# Minibinder design review: Hypoxic response protein 1

The target is Hypoxic response protein 1 from Eubacteriales.

Target sequence: MKIKDIMTRQVASLNAEDNVERAAELMREYNVGSIPICDGEKVIGIITDRDIVLRSVVDGENCKLQKARDIMTSNPVCGTTDMDVDEVARLMSERQIRRLPIVENGKLVGIVSLGDIAVEPTIKDEAGEALSDISEPSIPSF

Starting binder: MSKRERLRRLIEEMKSIPGPDELGDLLIDRAERLADSDDDDDFEDNFDIIYNILVYLYRRRLGYFR

Predicted structure:
Amino acid sequence: MKIKDIMTRQVASLNAEDNVERAAELMREYNVGSIPICDGEKVIGIITDRDIVLRSVVDGENCKLQKARDIMTSNPVCGTTDMDVDEVARLMSERQIRRLPIVENGKLVGIVSLGDIAVEPTIKDEAGEALSDISEPSIPSF
Amino acid sequence: MSKRERLRRLIEEMKSIPGPDELGDLLIDRAERLADSDDDDDFEDNFDIIYNILVYLYRRRLGYFR
């Protein structure tokens, strides 16, 4: 199974000059812990929830003025569309990556999470039955 | 409900979920300082980023709890 068959194709992303607040907005809106940072379609960095907490809101004195480029990780690890799911899982485990941008010729074409891989069965039929029986709690409105 | 009241409520909801969650705990501490701030300009300058990331981490903390 190729990663392109299970990846999310509509990826929330930003450019290097966007304010860090925009990354926080996207994380909330899309319920994701990382945002690819692009120049045009090319991935040049990634900003994580950990980056925002540690580098912007806890450490920063003027976090409202911070740009994505100021706190992003440059040259992020990415997968490619022709990688097998097992190859991607191994890469994410070895590099401790929870969300992996997927590129084609350096251009962002998708993203995959460990949750996507964990619930993407195997071709086997019992893969998520125990987890699917558990109700998710309601998230209070704020 | 005011922004301060909304922030305080979210902080309390997040604290009610057991850890470990080091990142969430650091953010809670920062969010409490914002909610307690007497500086309204500082509050308005920092509310949106802190509130948005706190909502995200709260949801993750709920999902991790399960």
């Amino acid at each position: 199974m190729k990663i392109k068959d299970i990846m999310t194709r509509q990826v929330a992303s930003l450019n290097a000059e966007d304010n860090v607040e925009r990354a926080a907005e996207l994380m909330r809106e899309y319920n994701v812990g990382s945002i690819p940072i692009c120049d045009g379609e090319k991935v040049i960095g990634i900003i994580t929830d950990r980056d925002i907490v540690l580098r912007s809101v806890v450490d920063g004195e003027n976090c409202k003025l911070q740009k994505a480029r100021d706190i992003m990780t440059s040259n992020p690890v990415c997968g490619t569309t022709d990688m097998d799911v097992d190859e991607v899982a191994r890469l994410m485990s070895e590099r401790q990556i929870r969300r992996l941008p997927i590129v084609e010729n350096g251009k962002l074409v998708g993203i995959v999470s460990l949750g996507d891989i964990a619930v993407e069965p195997t071709i086997k039929d019992e893969a998520g039955e125990a987890l699917s029986d558990i109700s998710e709690p309601s998230i209070p409105s704020f | 409900m005011s922004k301060r009241e909304r922030l305080r409520r979210l902080i309390e909801e997040m604290k009610s979920i057991p850890g470990p969650d080091e990142l969430g705990d650091l953010l809670i501490d920062r969010a409490e300082r914002l909610a307690d701030s007497d500086d309204d300009d500082d509050f308005e300058d920092n509310f949106d980023i802190i509130y948005n990331i706190l909502v995200y981490l709260y949801r993750r903390r709920l999902g991790y709890f399960r």

All structures and binding effects described here are computed, not measured.

## 1. p.Arg9Glu/p.Leu23Phe/p.Arg30Val/p.Arg66Ile

In the starting binder, the first parent, Arg9 rests on target Phe142, and Leu23 on target Asp49, Arg50, Val53 and Leu54. Binder Arg30 lies against target Val57 and hydrogen-bonds to its backbone, while Arg66 grazes target Ile134.

Predicted recognition of the target is far poorer, so the parent stays. Glu9 and Ile66 find no lasting partner, Phe23 loses target Leu54, and Val30 only skims target Val57 and Val58. These losses probably add up, but their shares cannot be separated.

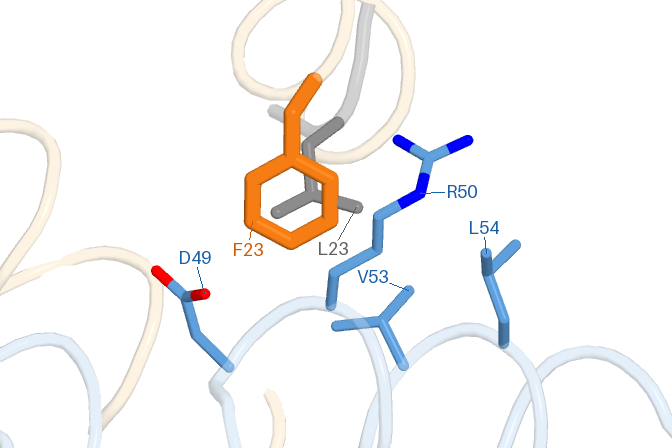
p.Leu23Phe beside target Asp49, Arg50, Val53 and Leu54, with the old side chain gray, the new one orange and target residues blue. These views use one predicted model apiece and draw its polar contacts as dashes; the text counts only contacts that most of the models share.

## 2. p.Arg59Asn

Binder Arg59, in helix 3, touches target Ile139 and hydrogen-bonds to the backbone of target Arg28, close to that residue's positive charge.

The mutation leaves predicted affinity about as is and is not kept. Asn59 only brushes target Asn31, Ser138 and Ile139. Relief from charge repulsion may offset the lost bond.

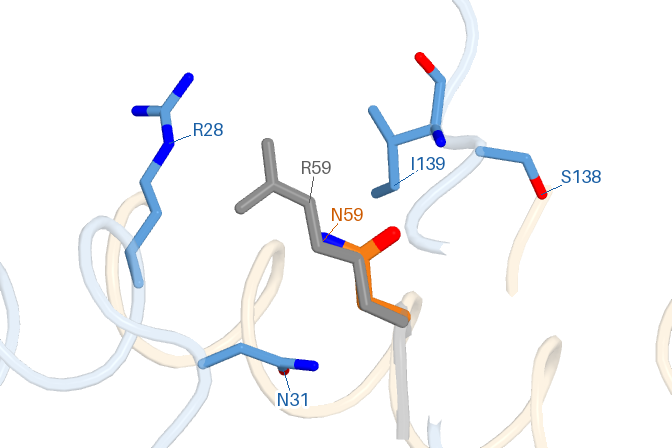
p.Arg59Asn with target Arg28, Asn31, Ser138 and Ile139.

## 3. p.Glu13Leu/p.Tyr56Phe

Binder Glu13 sits against target Phe142. Binder Tyr56 nestles among target Met27, Asn31, Val32, Gly33 and Asp49, hydrogen-bonding to the Gly33 backbone.

Predicted affinity is down, and the parent stands. Both new residues keep their packing partners, but Phe56 has no hydroxyl for hydrogen bonding. That is a plausible cost, although Leu13 may contribute.

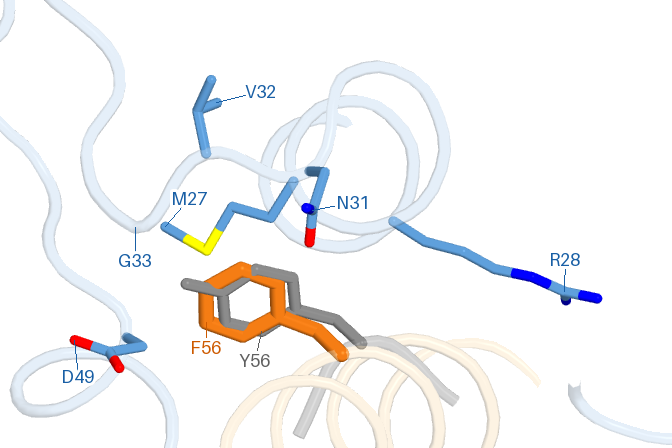
p.Tyr56Phe among target Met27, Arg28, Asn31, Val32, Gly33 and Asp49.

## 4. p.Leu27Arg

Binder Leu27, in helix 2, leans on target Val53.

After this mutation, the binder is predicted to hold on far more loosely than the parent, which remains. No reliable bound arrangement emerges, so new contacts cannot be described. The likely problem is a charge pushed against a hydrophobic surface.

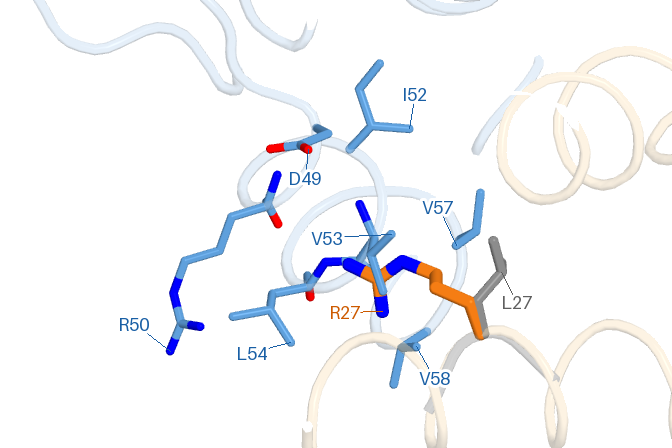
p.Leu27Arg laid onto the parent's pose, near target Val53, Leu54 and Val57.

## 5. p.Arg66Gln

Arg66, the binder's last residue, makes only glancing contact with target Ile134.

Predicted recognition is intact in this variant, and the parent is unchanged. Gln66 has no persistent contact, suggesting that this end of the chain contributes little.

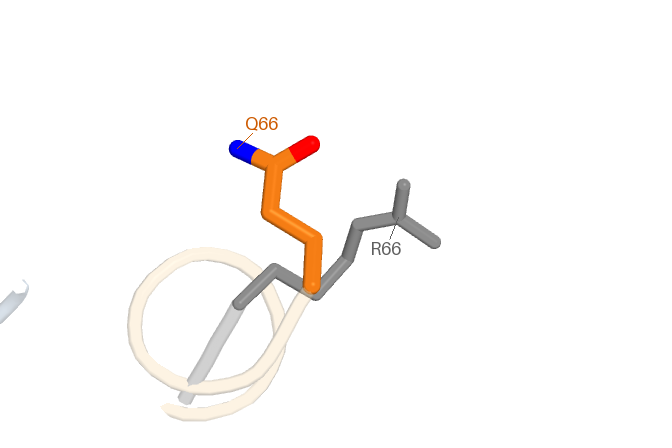
p.Arg66Gln, with the old binder laid onto the new pose and no target residue near enough to draw.

## 6. p.Asp48Gly/p.Arg59Pro

Both binder residues sit near like charges: Asp48 against target Glu21, and Arg59 by target Arg28, whose backbone it hydrogen-bonds, and Ile139.

The pair leaves predicted affinity roughly where it was and is not adopted. Gly48 and Pro59 hardly reach the target. Binder Tyr56 loses its bond to target Gly33, while binder Arg60 gains one to target Asn31. Reduced repulsion may balance the lost contacts and proline's cost to the helix.

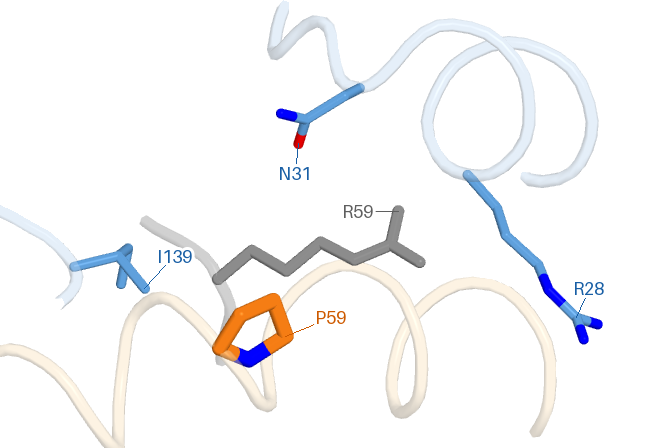
p.Arg59Pro with target Arg28, Asn31 and Ile139.

## 7. p.Leu23Met/p.Asp45Pro/p.Ile49Leu/p.Arg66Glu

Binder Leu23 covers target Asp49, Arg50, Val53 and Leu54, and binder Ile49 fits among target Val20, Glu21, Ile52, Val57 and Cys63. Binder Asp45 and Arg66 skim target Lys64 and Ile134, respectively.

Computed affinity is essentially flat, so the parent stays. Met23 gives up target Leu54, and Leu49 keeps target Val20, Val57 and Cys63. Pro45 remains marginal and Glu66 makes no lasting contact. Positions 23 and 49 seem to tolerate similarly sized hydrophobic residues. Binder Tyr56 again loses its bond to target Gly33, so that particular bond appears dispensable.

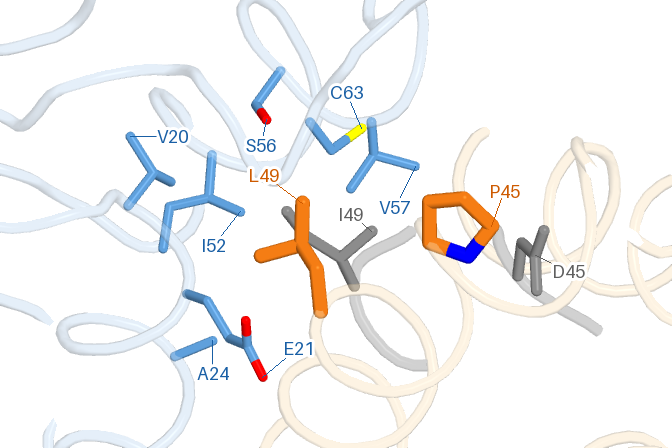
p.Ile49Leu/p.Asp45Pro near target Val20, Glu21, Ile52, Val57 and Cys63.

## 8. p.Gly63Arg

Binder Gly63, late in helix 3, has no lasting contact with the target.

With this mutation, the binder is predicted to hold on more tightly, and the candidate becomes the parent. Arg63 just grazes target Asn31, too little to explain the gain. Arginine favors a helix more than glycine does, so it may steady this segment.

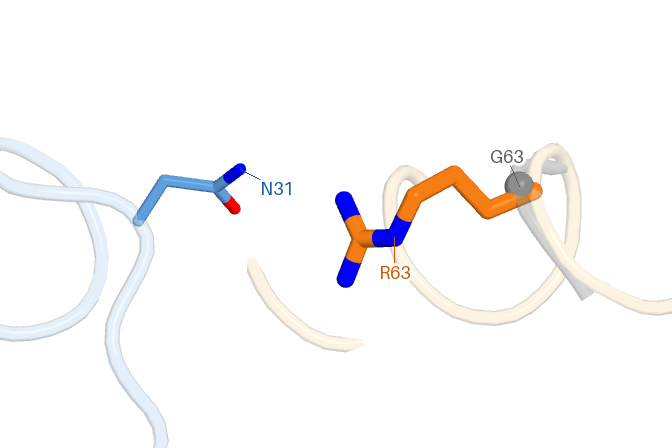
p.Gly63Arg near target Asn31, with the old binder laid onto the new pose.

## 9. p.Ile49Thr/p.Asn52Leu/p.Tyr56Phe/p.Arg60Glu

Binder Ile49 occupies the patch around target Val20 and Cys63. Binder Asn52 lies on target Ala24, Glu25 and Arg28, hydrogen-bonding to the last. In this parent, binder Tyr56 hydrogen-bonds to target Gly33 and Asp49, and binder Arg60 forms a salt bridge with that aspartate.

Predicted recognition is much poorer, and the parent is retained. Thr49 touches only target Cys63. Leu52 and Phe56 keep their packing but lose their hydrogen bonds, and Glu60 cannot pair with an acid. Stripping target Asp49 of these polar partners probably matters, though no mutation is isolated.

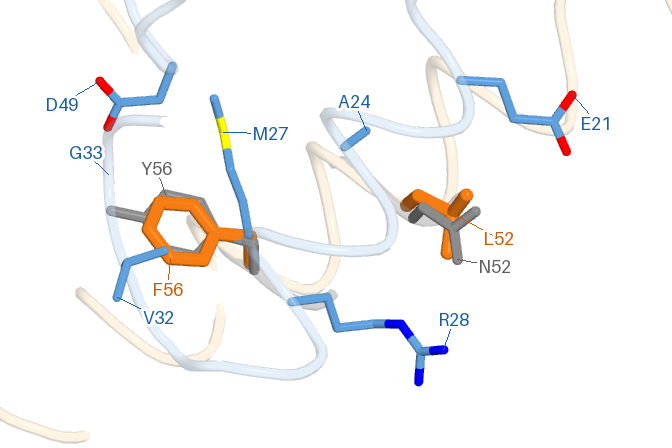
p.Tyr56Phe/p.Asn52Leu with target Ala24, Met27, Arg28, Gly33 and Asp49.

## 10. p.Asp48Arg/p.Ile49Trp/p.Asn52Lys/p.Tyr56His

Along binder helix 3, Asp48 faces target Glu21, Ile49 the Val20 patch, Asn52 target Ala24, Glu25 and Arg28, and Tyr56 the site between target Met27 and Asp49.

This set weakens predicted affinity and is dropped. Arg48 forms a salt bridge with target Glu21, Lys52 pairs with target Glu21 and Glu25, and Trp49 adds a hydrogen bond to target Ser56. However, the binder shifts, Lys52 leaves target Arg28, and His56 keeps only target Met27 and Asp49. The new bonds apparently cannot make up for the altered fit.

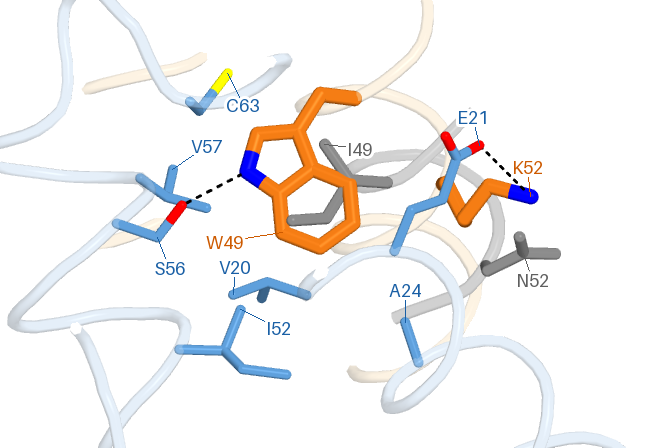
p.Ile49Trp/p.Asn52Lys near target Val20, Glu21, Ala24, Ser56 and Val57.

## 11. p.Leu26Ile/p.Ile53Met

Binder Leu26 is only lightly in contact with target Val53, Leu54 and Val58. Binder Ile53 rests on target Asp49 and Ile52.

Predicted affinity is up, and both mutations enter the parent. Ile26 settles onto target Val53 and Leu54, while the longer, flexible Met53 also reaches target Ala24 and Met27. Fuller hydrophobic packing from either or both is the likely reason. The gain comes even though binder Tyr56 loses its bond to target Gly33.

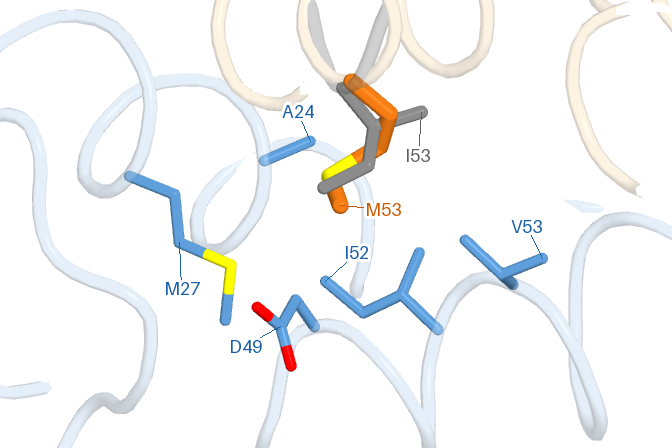
p.Ile53Met with target Ala24, Met27, Asp49, Ile52 and Val53, the old binder laid onto the new pose.

## 12. p.Leu23Trp/p.Tyr56Asn

Binder Leu23 lies over target Asp49, Arg50, Val53 and Leu54. Binder Tyr56 spans target Met27, Asn31, Val32, Gly33 and Asp49, hydrogen-bonding to the aspartate.

The modelled hold on the target is far looser than the parent's, so neither mutation is kept. Trp23 retains the same neighbors. Asn56 hydrogen-bonds to target Asp49 and the Val32 backbone, but packs only against target Met27. Hydrogen bonds seem a poor substitute for the ring, though tryptophan's bulk may also hurt.

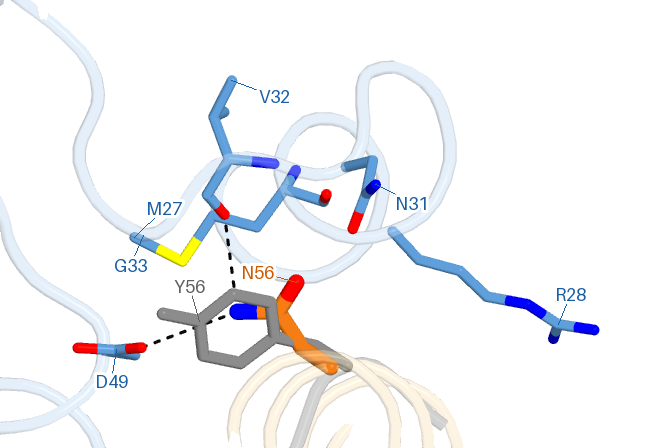
p.Tyr56Asn among target Met27, Asn31, Val32, Gly33 and Asp49.

## 13. p.Leu27Met/p.Arg30Met/p.Asp45Gly/p.Ile49Val

Binder Leu27 touches target Val53, and binder Arg30 lies on target Val57, bonding to its backbone. Binder Asp45 now has a salt bridge with target Lys64, and binder Ile49 meets target Val20, Glu21, Ile52, Val57 and Cys63.

Predicted recognition is better, making this candidate the parent. Met27 spans target Val53 and Val57, and Met30 covers target Val57 and Val58. Gly45 makes a backbone-to-backbone hydrogen bond with target Lys64, while Val49 keeps target Val20, Glu21 and Cys63. Binder Glu22 also gains a salt bridge with target Arg50. Flexible methionines plausibly suit the target's valines, but the credit belongs to the set.

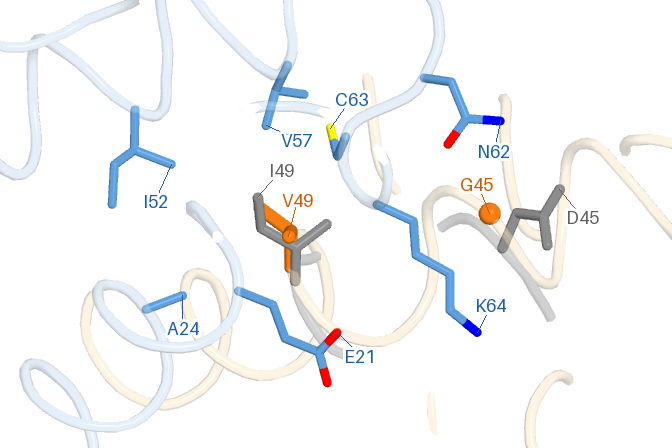
p.Ile49Val/p.Asp45Gly near target Glu21, Ile52, Val57, Cys63 and Lys64.

## 14. p.Val55Ile

Binder Val55 sits against target Arg28.

The mutation leaves predicted affinity about the same and is not carried forward. Ile55 touches the same arginine, and its extra carbon appears to find nothing more.

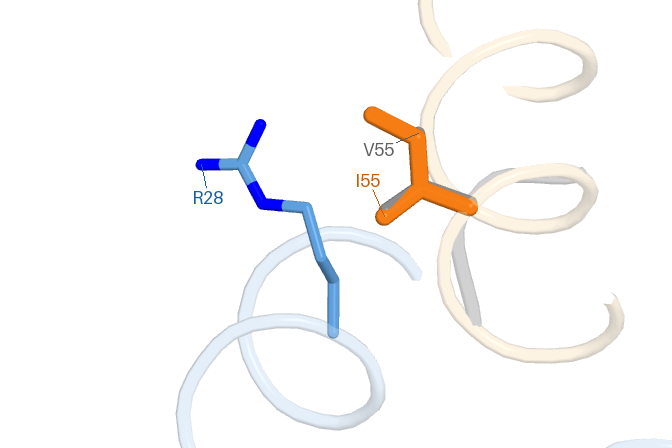
p.Val55Ile beside target Arg28, with the old binder laid onto the new pose.

## 15. p.Arg6Ile/p.Met30Leu/p.Met53Tyr/p.Tyr56Asp

Binder Arg6 grazes target Phe142, and Met30 covers target Val57 and Val58. Binder Met53 and Tyr56 both contact target Met27 and Asp49, with the tyrosine hydrogen-bonded to the latter.

Predicted affinity is sharply down, and the parent stands. Modelling yields no dependable complex, so any explanation is tentative. Asp56 would put an acid beside target Asp49, and Tyr53 might crowd the space that methionine fills.

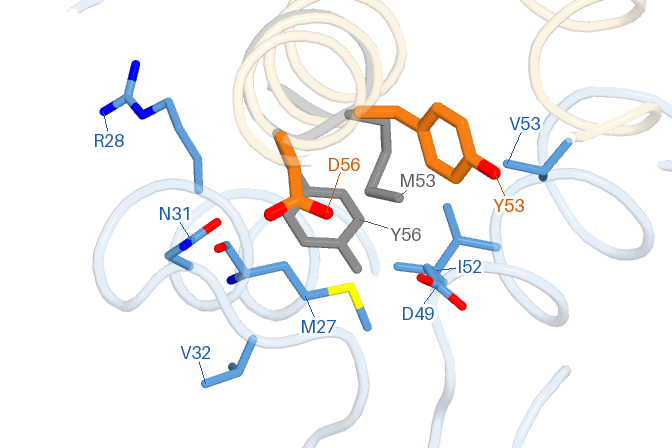
p.Tyr56Asp/p.Met53Tyr laid onto the parent's pose, near target Met27, Asn31, Asp49 and Ile52.

## 16. p.Arg6Met/p.Glu22Asp/p.Leu23Arg/p.Ile26His

Binder Arg6 brushes target Phe142, and Glu22 pairs with target Arg50. Binder Leu23 rests on target Asp49, Arg50 and Val53, and binder Ile26 shares that valine.

The candidate is expected to hold on more loosely than the parent and is set aside. Met6 and the shorter Asp22 have no lasting contact, while His26 stays on target Val53. Arg23 leaves that valine and forms a salt bridge with target Asp49, close to the like charge of target Arg98. Binder Arg60 loses its own bridge to the aspartate, suggesting that the arginines compete.

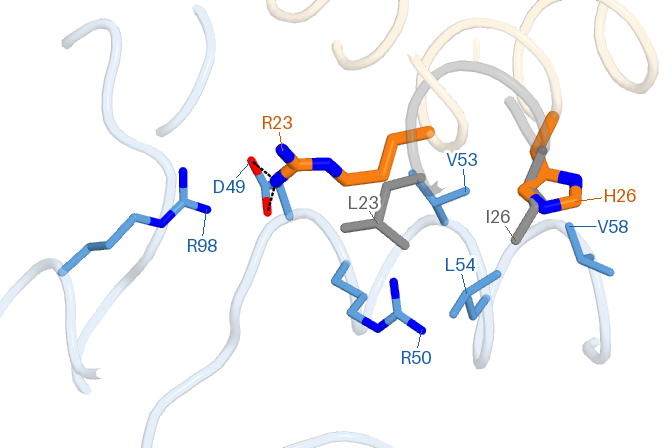
p.Leu23Arg/p.Ile26His with target Asp49, Arg50, Val53 and Arg98.

## 17. p.Leu62Val

Binder Leu62, near the end of helix 3, touches target Pro137.

Predicted recognition is essentially intact, and the parent stays. The shorter Val62 loses the contact, which therefore seems to contribute little.

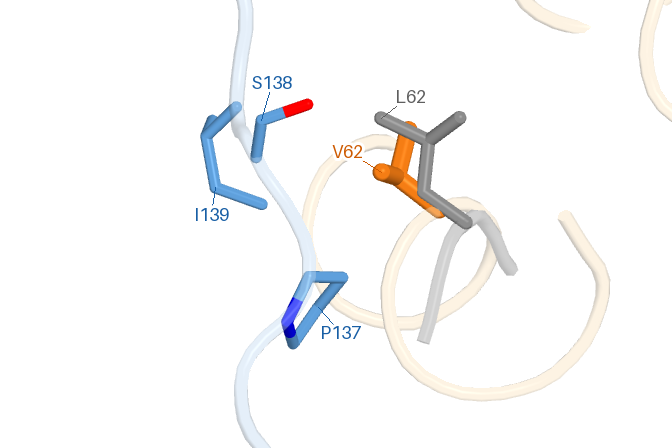
p.Leu62Val near target Pro137, Ser138 and Ile139.

## The resulting design

Candidate 13 is the best overall, with far better predicted binding than the start and an interface modelled with confidence. It carries p.Leu26Ile/p.Leu27Met/p.Arg30Met/p.Asp45Gly/p.Ile49Val/p.Ile53Met/p.Gly63Arg.

Final binder: MSKRERLRRLIEEMKSIPGPDELGDIMIDMAERLADSDDDDDFEGNFDVIYNMLVYLYRRRLRYFR

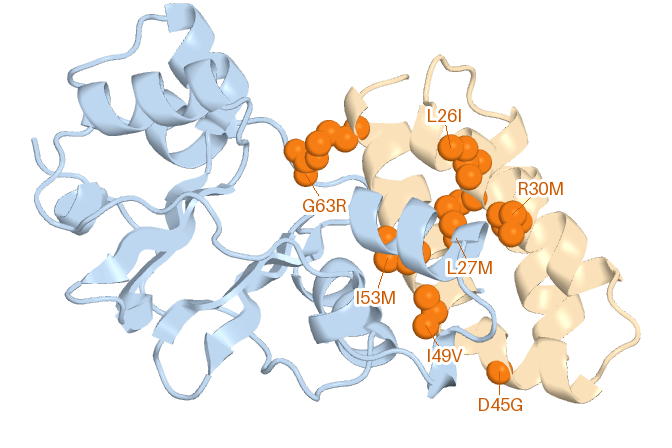
The whole final complex, with the target pale blue, the binder pale orange and side chains that differ from the start as orange spheres.

## What the predictions favor

The predictions favor hydrophobic side chains of moderate size along binder helix 2: leucine or methionine at 23, isoleucine at 26, and methionine at 27 and 30. Together these cover target Val53, Val57 and Val58. In helix 3, they favor valine, isoleucine or leucine at 49, facing target Val20 and Cys63, and methionine at 53, reaching target Ala24, Met27 and Ile52.

Tyrosine looks best at binder position 56, where it combines ring packing with a hydrogen bond to target Asp49. Every candidate replacing it has weaker predicted binding, although each also carries other mutations. The favored polar contacts include binder Arg60 with target Asp49, binder Asn52 with target Arg28, and binder Glu22 with target Arg50. Arginine is preferred to glycine at binder position 63, possibly for helix stability, while positions 55, 59, 62 and 66 show room for variation.

The clearest thing to avoid is arginine at binder position 27. With less certainty, the predictions also disfavor aromatic or charged residues at 23, threonine or tryptophan at 49, acids at 56 or 60, and new salt bridges gained at the expense of close packing.